A protein surface that mixes arginines with aromatic and aliphatic side chains poses a chemical problem: a binder must cover the greasy patches while accommodating the charges between them. The exosome protein from a Thorarchaeota archaeon offered such a site, largely on β-strands and loops, and was paired with a helical minibinder of 86 residues. All structures and binding outcomes here were computed, not measured.

Target sequence: MPKGAAMPFIERVAARAYSRATEIVDRVRAAILNLFPEDLRDHVRTNTVRTEGYGQIPIVIVNAVISGKRIAQRTFHHLIGQMSQADRDWLSVSLDRRLDERCMLFLRVDKQEAYIGNIRLAKGPDVISVRVHIREYPRCDQEKVMRFLRETVRSVRQE

Starting binder: MDLLEKLLEAIEGYKGDYNEELFLLIDMLIERHIKTAEENKNSPISDLINLLYIFYSQAEKGKKTEQDIKDAKEIEKKLRELLKNR

Backbone model:
Amino acid sequence: MPKGAAMPFIERVAARAYSRATEIVDRVRAAILNLFPEDLRDHVRTNTVRTEGYGQIPIVIVNAVISGKRIAQRTFHHLIGQMSQADRDWLSVSLDRRLDERCMLFLRVDKQEAYIGNIRLAKGPDVISVRVHIREYPRCDQEKVMRFLRETVRSVRQE
Amino acid sequence: MDLLEKLLEAIEGYKGDYNEELFLLIDMLIERHIKTAEENKNSPISDLINLLYIFYSQAEKGKKTEQDIKDAKEIEKKLRELLKNR
């Protein structure tokens, strides 16, 4: 097999949370931005979408995206490096449930912890949904991407 | 099995306790449909968000109310119709 075949790489990191009627949208946005390395926050694009929840209660969807191979990789490494060892262990053994058939990795980060500056995998439903877009050519090969993710999670230095 | 079928199966087994797998399936479906929601009026995105909050409320309370059960079943019916028509 020729060496130099393209390795999977992280193309984009996106975060989404919902602001309910009892929450301040700016605080939800701040919690989301806390997930990104401080020096990269100028590269994060944010938007909001307003929709109607059950019972005609308004729901605001707050989105953030960082794109670009190097800065998306740094963002993913930051997420992993800030996790506790227990969260990293849990992530490592649960990757198969979090990776979809399009090679998108789904992480559920605790929204309250994010608001105070911590990155913790969620133990309840009130989360920031983080999607890590992994590019792999010529198509998504889940086994190859799983190996890439396991190695990345193992090798990132805890911060 | 496709992602919507997996969600509907997971709903049948859901007992109202926090279940990360159920919420991951909802996240994945929301992501799949959010970019086309404005282009497709038959998009299930609003129903998926509503379902998320019904199950969120149940997990916070530690129980299912009759209204939550009714509302979730109505959404489930809509999602099953979407599955049949694709």
């Amino acid at each position: 097999m020729p060496k130099g075949a393209a390795m999977p790489f992280i193309e984009r990191v996106a975060a989404r949370a919902y602001s309910r009627a009892t929450e301040i949208v700016d605080r939800v946005r701040a919690a989301i931005l806390n997930l990104f390395p401080e020096d990269l926050r100028d590269h994060v694009r944010t938007n909001t979408v307003r929709t109607e929840g059950y019972g005609q209660i308004p729901i605001v969807i707050v989105n953030a995206v960082i794109s670009g191979k190097r800065i998306a990789q740094r963002t993913f490494h930051h997420l992993i490096g800030q996790m506790s060892q227990a969260d990293r262990d849990w992530l490592s053994v649960s990757l198969d449930r979090r990776l979809d058939e399009r090679c998108m990795l789904f992480l559920r980060v605790d929204k309250q912890e994010a608001y105070i500056g911590n990155i913790r995998l969620a133990k309840g439903p009130d989360v920031i949904s983080v999607r890590v877009h992994i590019r792999e050519y010529p198509r998504c090969d889940q086994e190859k991407v799983m190996r890439f993710l396991r190695e990345t999670v193992r090798s990132v230095r805890q911060e | 099995m496709d992602l919507l079928e997996k969600l509907l199966e997971a709903i049948e087994g859901y007992k109202g306790d926090y279940n990360e797998e159920l919420f991951l399936l909802i996240d994945m479906l929301i992501e799949r449909h959010i970019k086309t929601a404005e282009e497709n009026k038959n998009s299930p995105i609003s129903d998926l968000i509503n379902l998320l909050y019904i199950f969120y409320s149940q997990a916070e309370k530690g129980k299912k109310t009759e209204q939550d059960i009714k509302d979730a079943k109505e959404i489930e019916k809509k999602l099953r119709e979407l599955l049949k028509n694709r």

In the starting model, the binder's helix 2 lay across target F106 and nearby arginines, while helix 3 met target Y18, Y54 and I59. Each mutation was made in the best design so far and judged against it.

## Variant 1: D71E

Following D71E, the complex showed impaired predicted binding. In helix 4, D71 had rested against target Y54, whereas the longer glutamate found no stable partner. Binder N50 and Y56 also lost hydrogen bonds, to the target's Y54 backbone and R20 respectively, which may explain the decline.

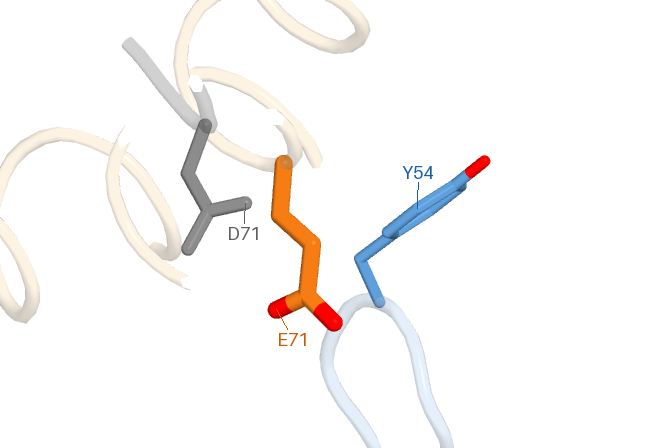
D71E near target Y54, with the old side chain gray, the new one orange and target residues blue. Only one of the repeated predictions is pictured each time, with dashes for its possible hydrogen bonds; a bond that most other predictions lack is treated as absent in the text.

## Variant 2: L24D

After L24D, the binder was predicted to hold the target far more loosely. The helix 2 leucine had packed against target F106 and R108. Aspartate formed salt bridges with target R97 and R108, but left F106, and the binder shifted position. Ion pairs apparently could not replace this nonpolar packing.

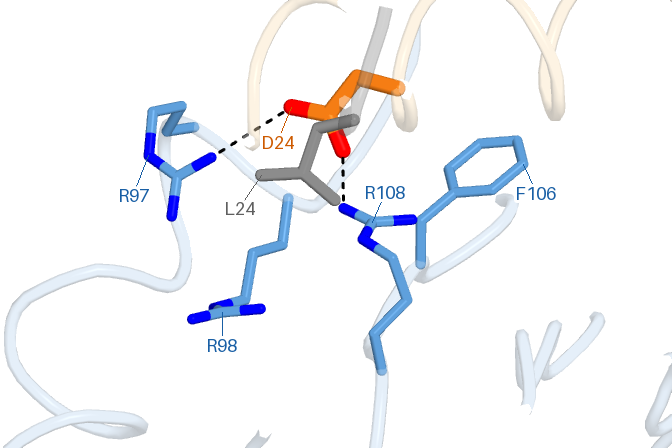
L24D with target R97, R98, F106 and R108.

## Variant 3: A59V

The A59V variant was modelled as a stronger binder. This loop alanine had only grazed target P125, while valine packed against it, its extra methyl groups probably suiting the nonpolar proline ring. A59V was carried forward.

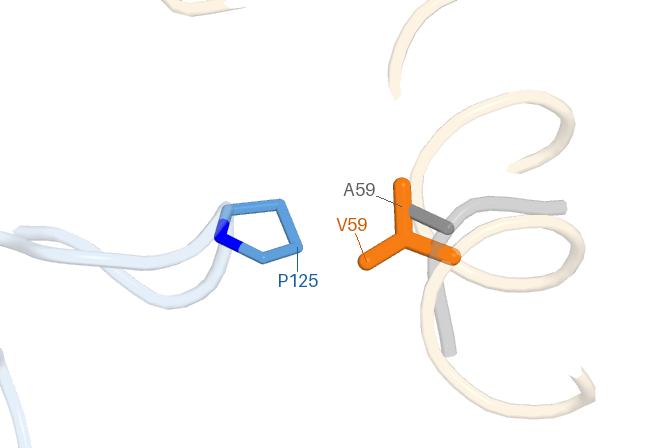
A59V beside target P125.

## Variant 4: I34Q

With I34Q, the complex kept about the same predicted strength. The helix 2 isoleucine had leaned on target R16, and glutamine hydrogen-bonded to it instead. Arginine offers both a hydrocarbon stem and a polar tip, so the trade may have been even.

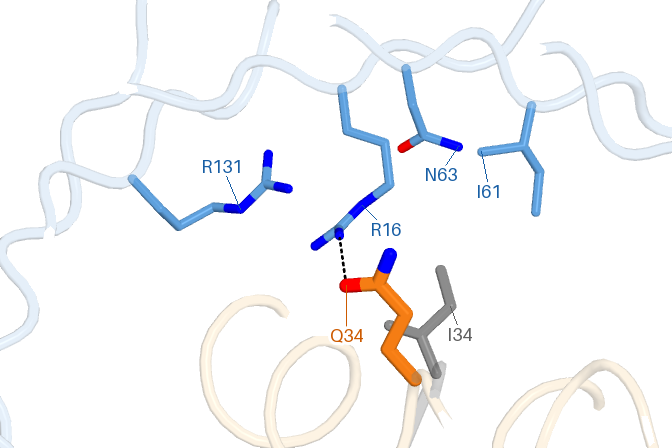
I34Q with target R16, I61, N63 and R131.

## Variant 5: E20P

Following E20P, predicted binding was severely impaired. E20 in helix 2 had formed a salt bridge with target R98, and proline made no lasting contact. Proline also lacks an amide hydrogen and restricts the backbone, so it may have disturbed the helix, a possibility this variant alone could not separate from the lost bridge.

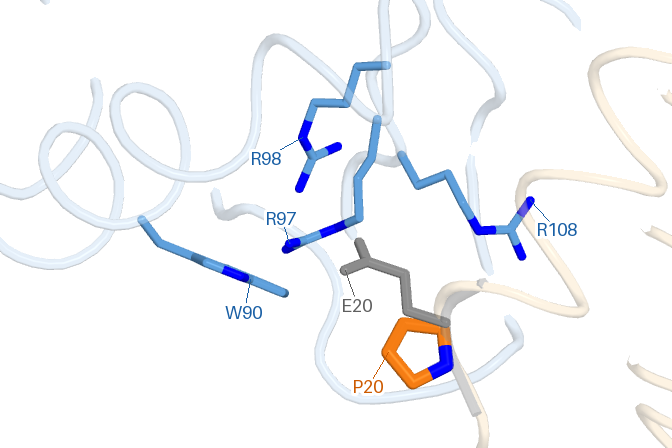
E20P with target W90, R97, R98 and R108.

## Variant 6: D71I

After D71I, the binder was expected to grip more tightly than the best design so far. Neither aspartate, in the current model, nor isoleucine steadily touched the target. Elsewhere, binder Y18, L24 and Y53 gained contacts with target R108, R98 and I61 respectively, while binder N50 left target Y54. Any benefit seemed indirect, and the local contacts did not explain it. D71I was kept alongside A59V.

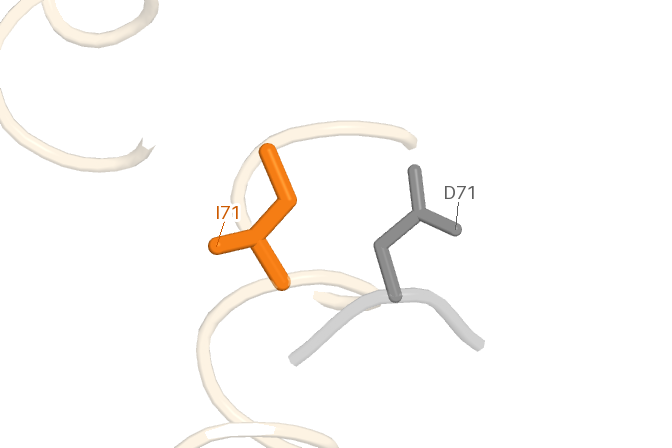
D71I, with no target residue close enough to be drawn.

## Variant 7: E31D

The E31D variant appeared weaker in the model. From helix 2, glutamate had paired with target R16 and R131 and packed against M104 and F106. Aspartate kept R131 and F106 and picked up R102, but lost R16 and M104. Since the charge was unchanged, reach probably mattered.

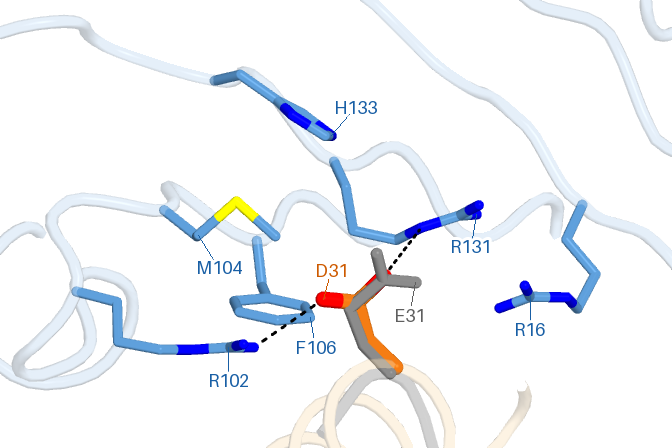
E31D with target R16, R102, M104, F106 and R131.

## Variant 8: Y56E

Owing to Y56E, the modelled complex strengthened. By this stage, the helix 3 tyrosine lay against target Y18 and V127 and hydrogen-bonded to R108. Glutamate formed salt bridges with target R16 and R108, and both packed against and hydrogen-bonded to target Y18. Binder D27 also gained a bridge to R16, while E31 lost its own. A carboxylate plausibly suited this basic cluster better than a neutral ring. Y56E joined the retained mutations.

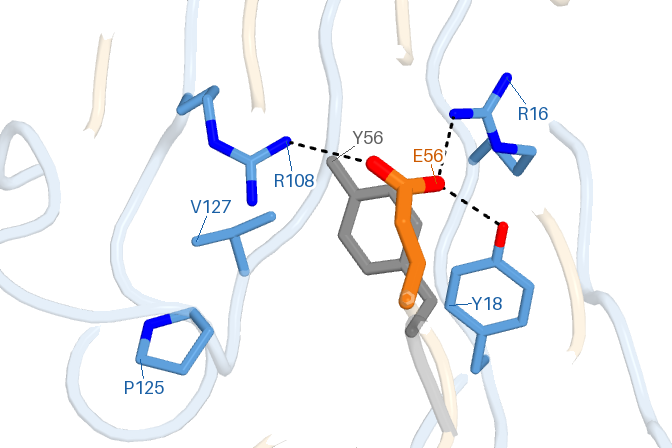
Y56E with target R16, Y18, R108, P125 and V127.

## Variant 9: I54L

Following I54L, predicted binding was essentially unchanged. In helix 3, isoleucine had covered target G53, Y54 and I59, and leucine exchanged G53 for I57. Either isomer seemed to fit this nonpolar patch.

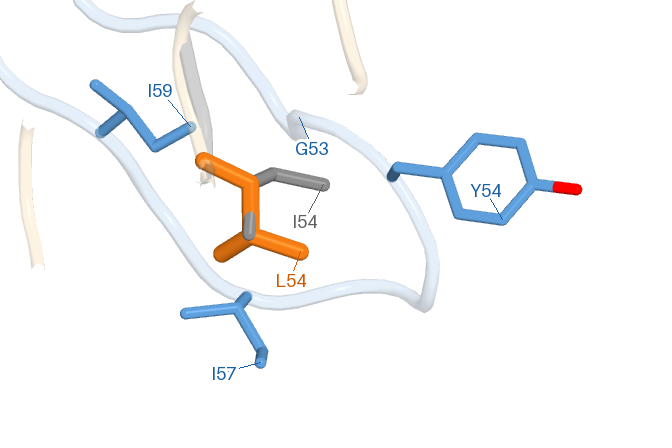
I54L with target G53, Y54, I57 and I59.

## Variant 10: S57V

After S57V, the modelled grip was about as tight as before. The helix 3 serine had touched target Y18 and made a backbone hydrogen bond to R20. Valine kept Y18 and added target I59, but that bond disappeared, as did binder V59's bond to R20. Gains and losses may have cancelled.

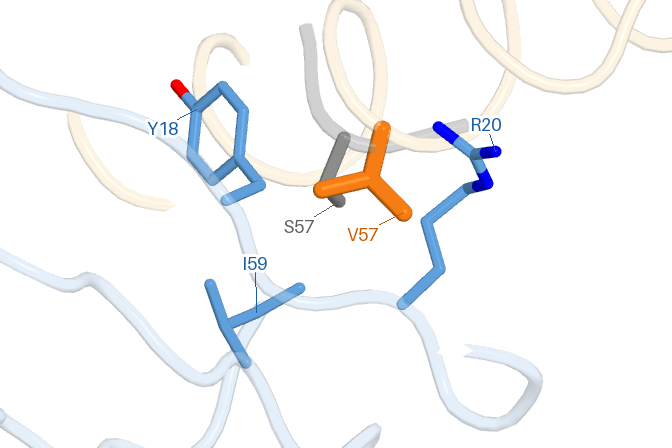
S57V with target Y18, R20 and I59.

## Variant 11: Q58R

The Q58R variant seemed no different in predicted binding. Both side chains in this helix 3 position merely brushed target R20, probably leaving the new charge little to act on.

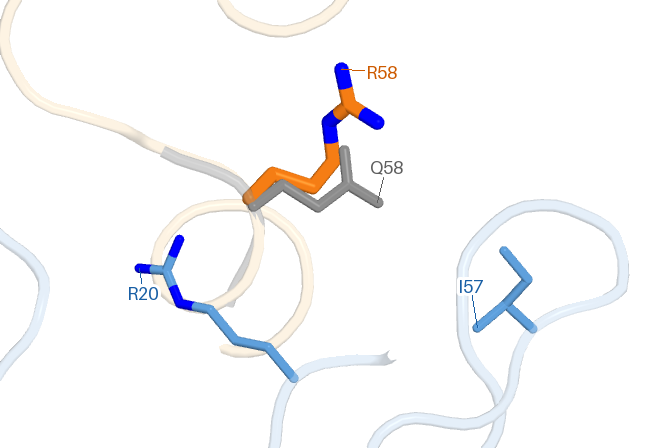
Q58R near target R20 and I57.

## Variant 12: E74K

With E74K, the complex's computed strength stayed much the same. The helix 4 glutamate had scarcely reached target Y54, while lysine hydrogen-bonded to it. Such a peripheral bond likely gained little over bonding to water.

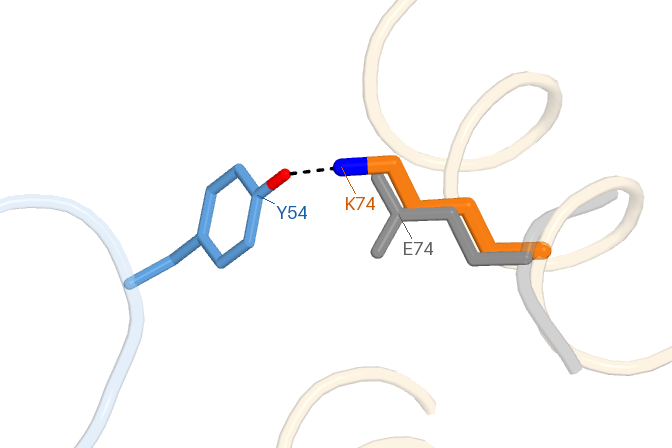
E74K beside target Y54.

## Variant 13: E74R

Following E74R, the complex showed no real change in predicted binding. Arginine, like glutamate, only skimmed target Y54. Together with E74K, this suggested that charge mattered little here.

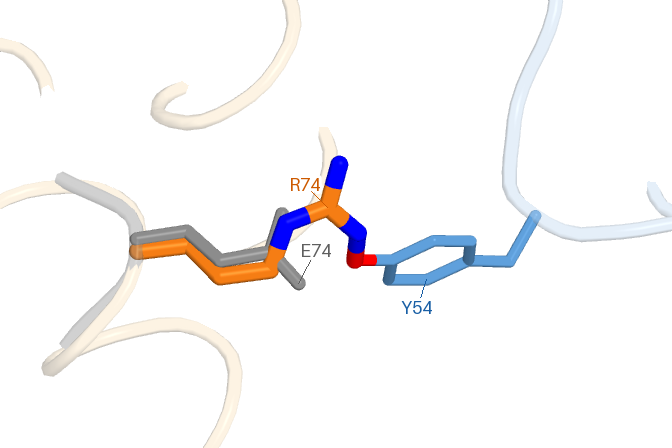
E74R beside target Y54.

## Variant 14: E20G

After E20G, the binder was predicted to hold on about as tightly as the best design so far. Glycine gave up the salt bridge to target R98, and binder R32 lost its bridge to target D100. The R98 pairing therefore looked dispensable, pointing to backbone disruption as the likelier trouble with proline, although that mutation was made in an earlier design.

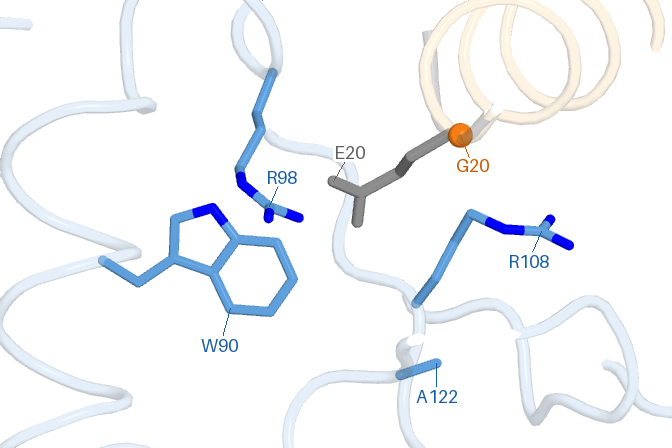
E20G with target W90, R98, R108 and A122.

## Variant 15: F23K

The F23K variant was predicted to be a weaker binder. Lysine lay against target R108, as the helix 2 phenylalanine had, but binder I30 lost its contact with target R16, and E56 lost its polar bonds to target R16 and Y18. A cation among these arginines may have unsettled the network.

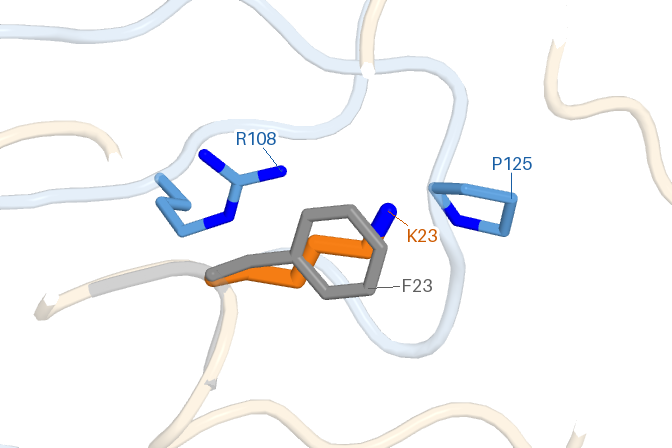
F23K with target R108 and P125.

## Variant 16: E20D

With E20D, the modelled complex remained about as stable as before. Aspartate preserved the salt bridge to target R98, so the shorter side chain evidently sufficed at this tolerant position.

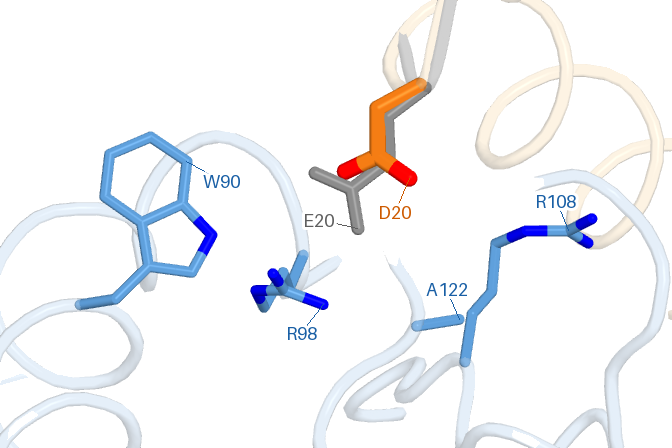
E20D with target W90, R98, R108 and A122.

## Variant 17: Y53M

Following Y53M, expected binding stayed level. The helix 3 tyrosine had packed against target Y18, I59 and I61, and methionine retained Y18 and I61. An aromatic ring was apparently not required.

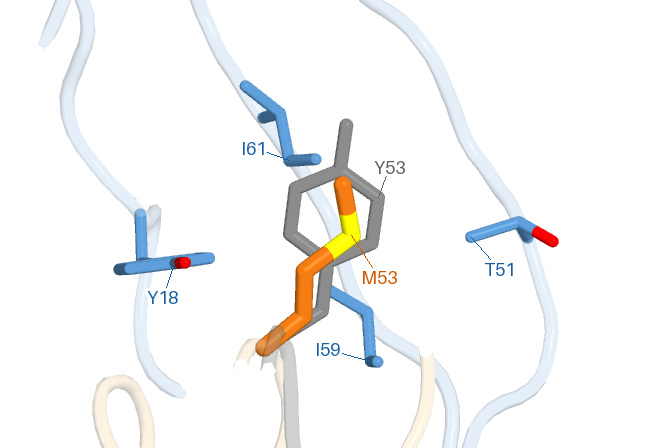
Y53M with target Y18, T51, I59 and I61.

## Variant 18: Y53E

After Y53E, the predicted hold was about as firm as that of the best design so far. Glutamate kept the tyrosine's packing partners and added a salt bridge to target R16, but binder D27 and I30 lost their contacts with that arginine. The new bridge may simply have replaced existing interactions.

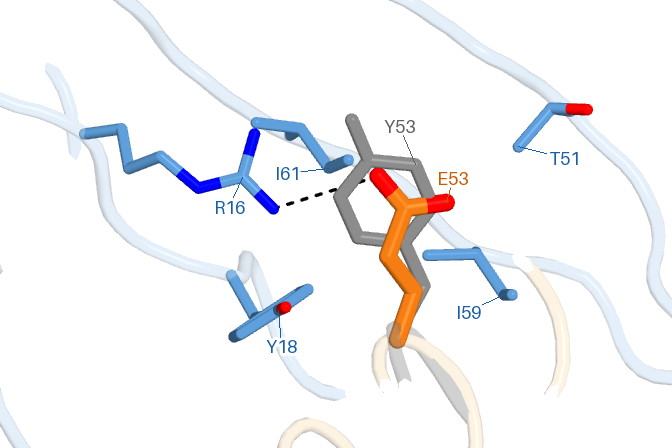
Y53E with target R16, Y18, T51, I59 and I61.

## The resulting design

The best design overall was Y56E/A59V/D71I. It was predicted to bind far better than the starting binder, with a confidently modelled interface.

Final binder: MDLLEKLLEAIEGYKGDYNEELFLLIDMLIERHIKTAEENKNSPISDLINLLYIFESQVEKGKKTEQDIKIAKEIEKKLRELLKNR

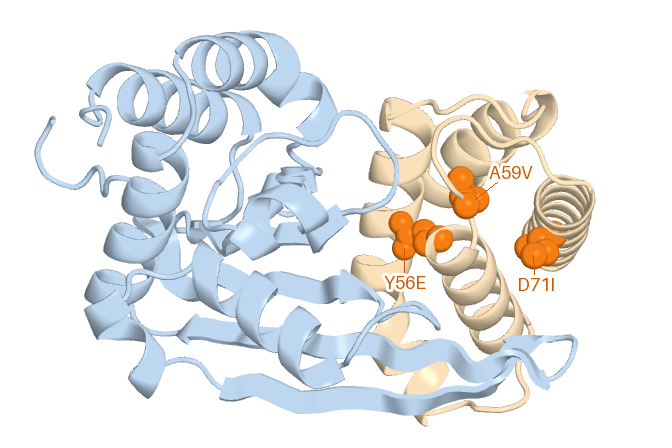
The whole final complex, with the target pale blue, the binder pale orange and the side chains that differ from the start as orange spheres.

## What the target wanted

The predictions favored nonpolar packing surrounded by well-placed acids. On helix 2, that meant leucine at 24 against target F106 and R108, phenylalanine at 23 beside R108, and a full-length glutamate at 31 reaching M104 and R131. Binder D27 and M28 also contacted this region but were never varied. Glutamate at 56 suited the target's R16, Y18 and R108, and valine at 59 suited its P125. Isoleucine was favored at 71, for reasons that remained unclear.

Binder positions 34, 53, 54, 57, 58 and 74 tolerated the substitutions tried, and extra contacts there brought no clear predicted gain. The models argued against aspartate at 24 or 31, lysine at 23, proline at 20 and glutamate at 71. Overall, they favored an acid where it could bridge the target's arginines, provided the nonpolar packing on target F106 stayed in place.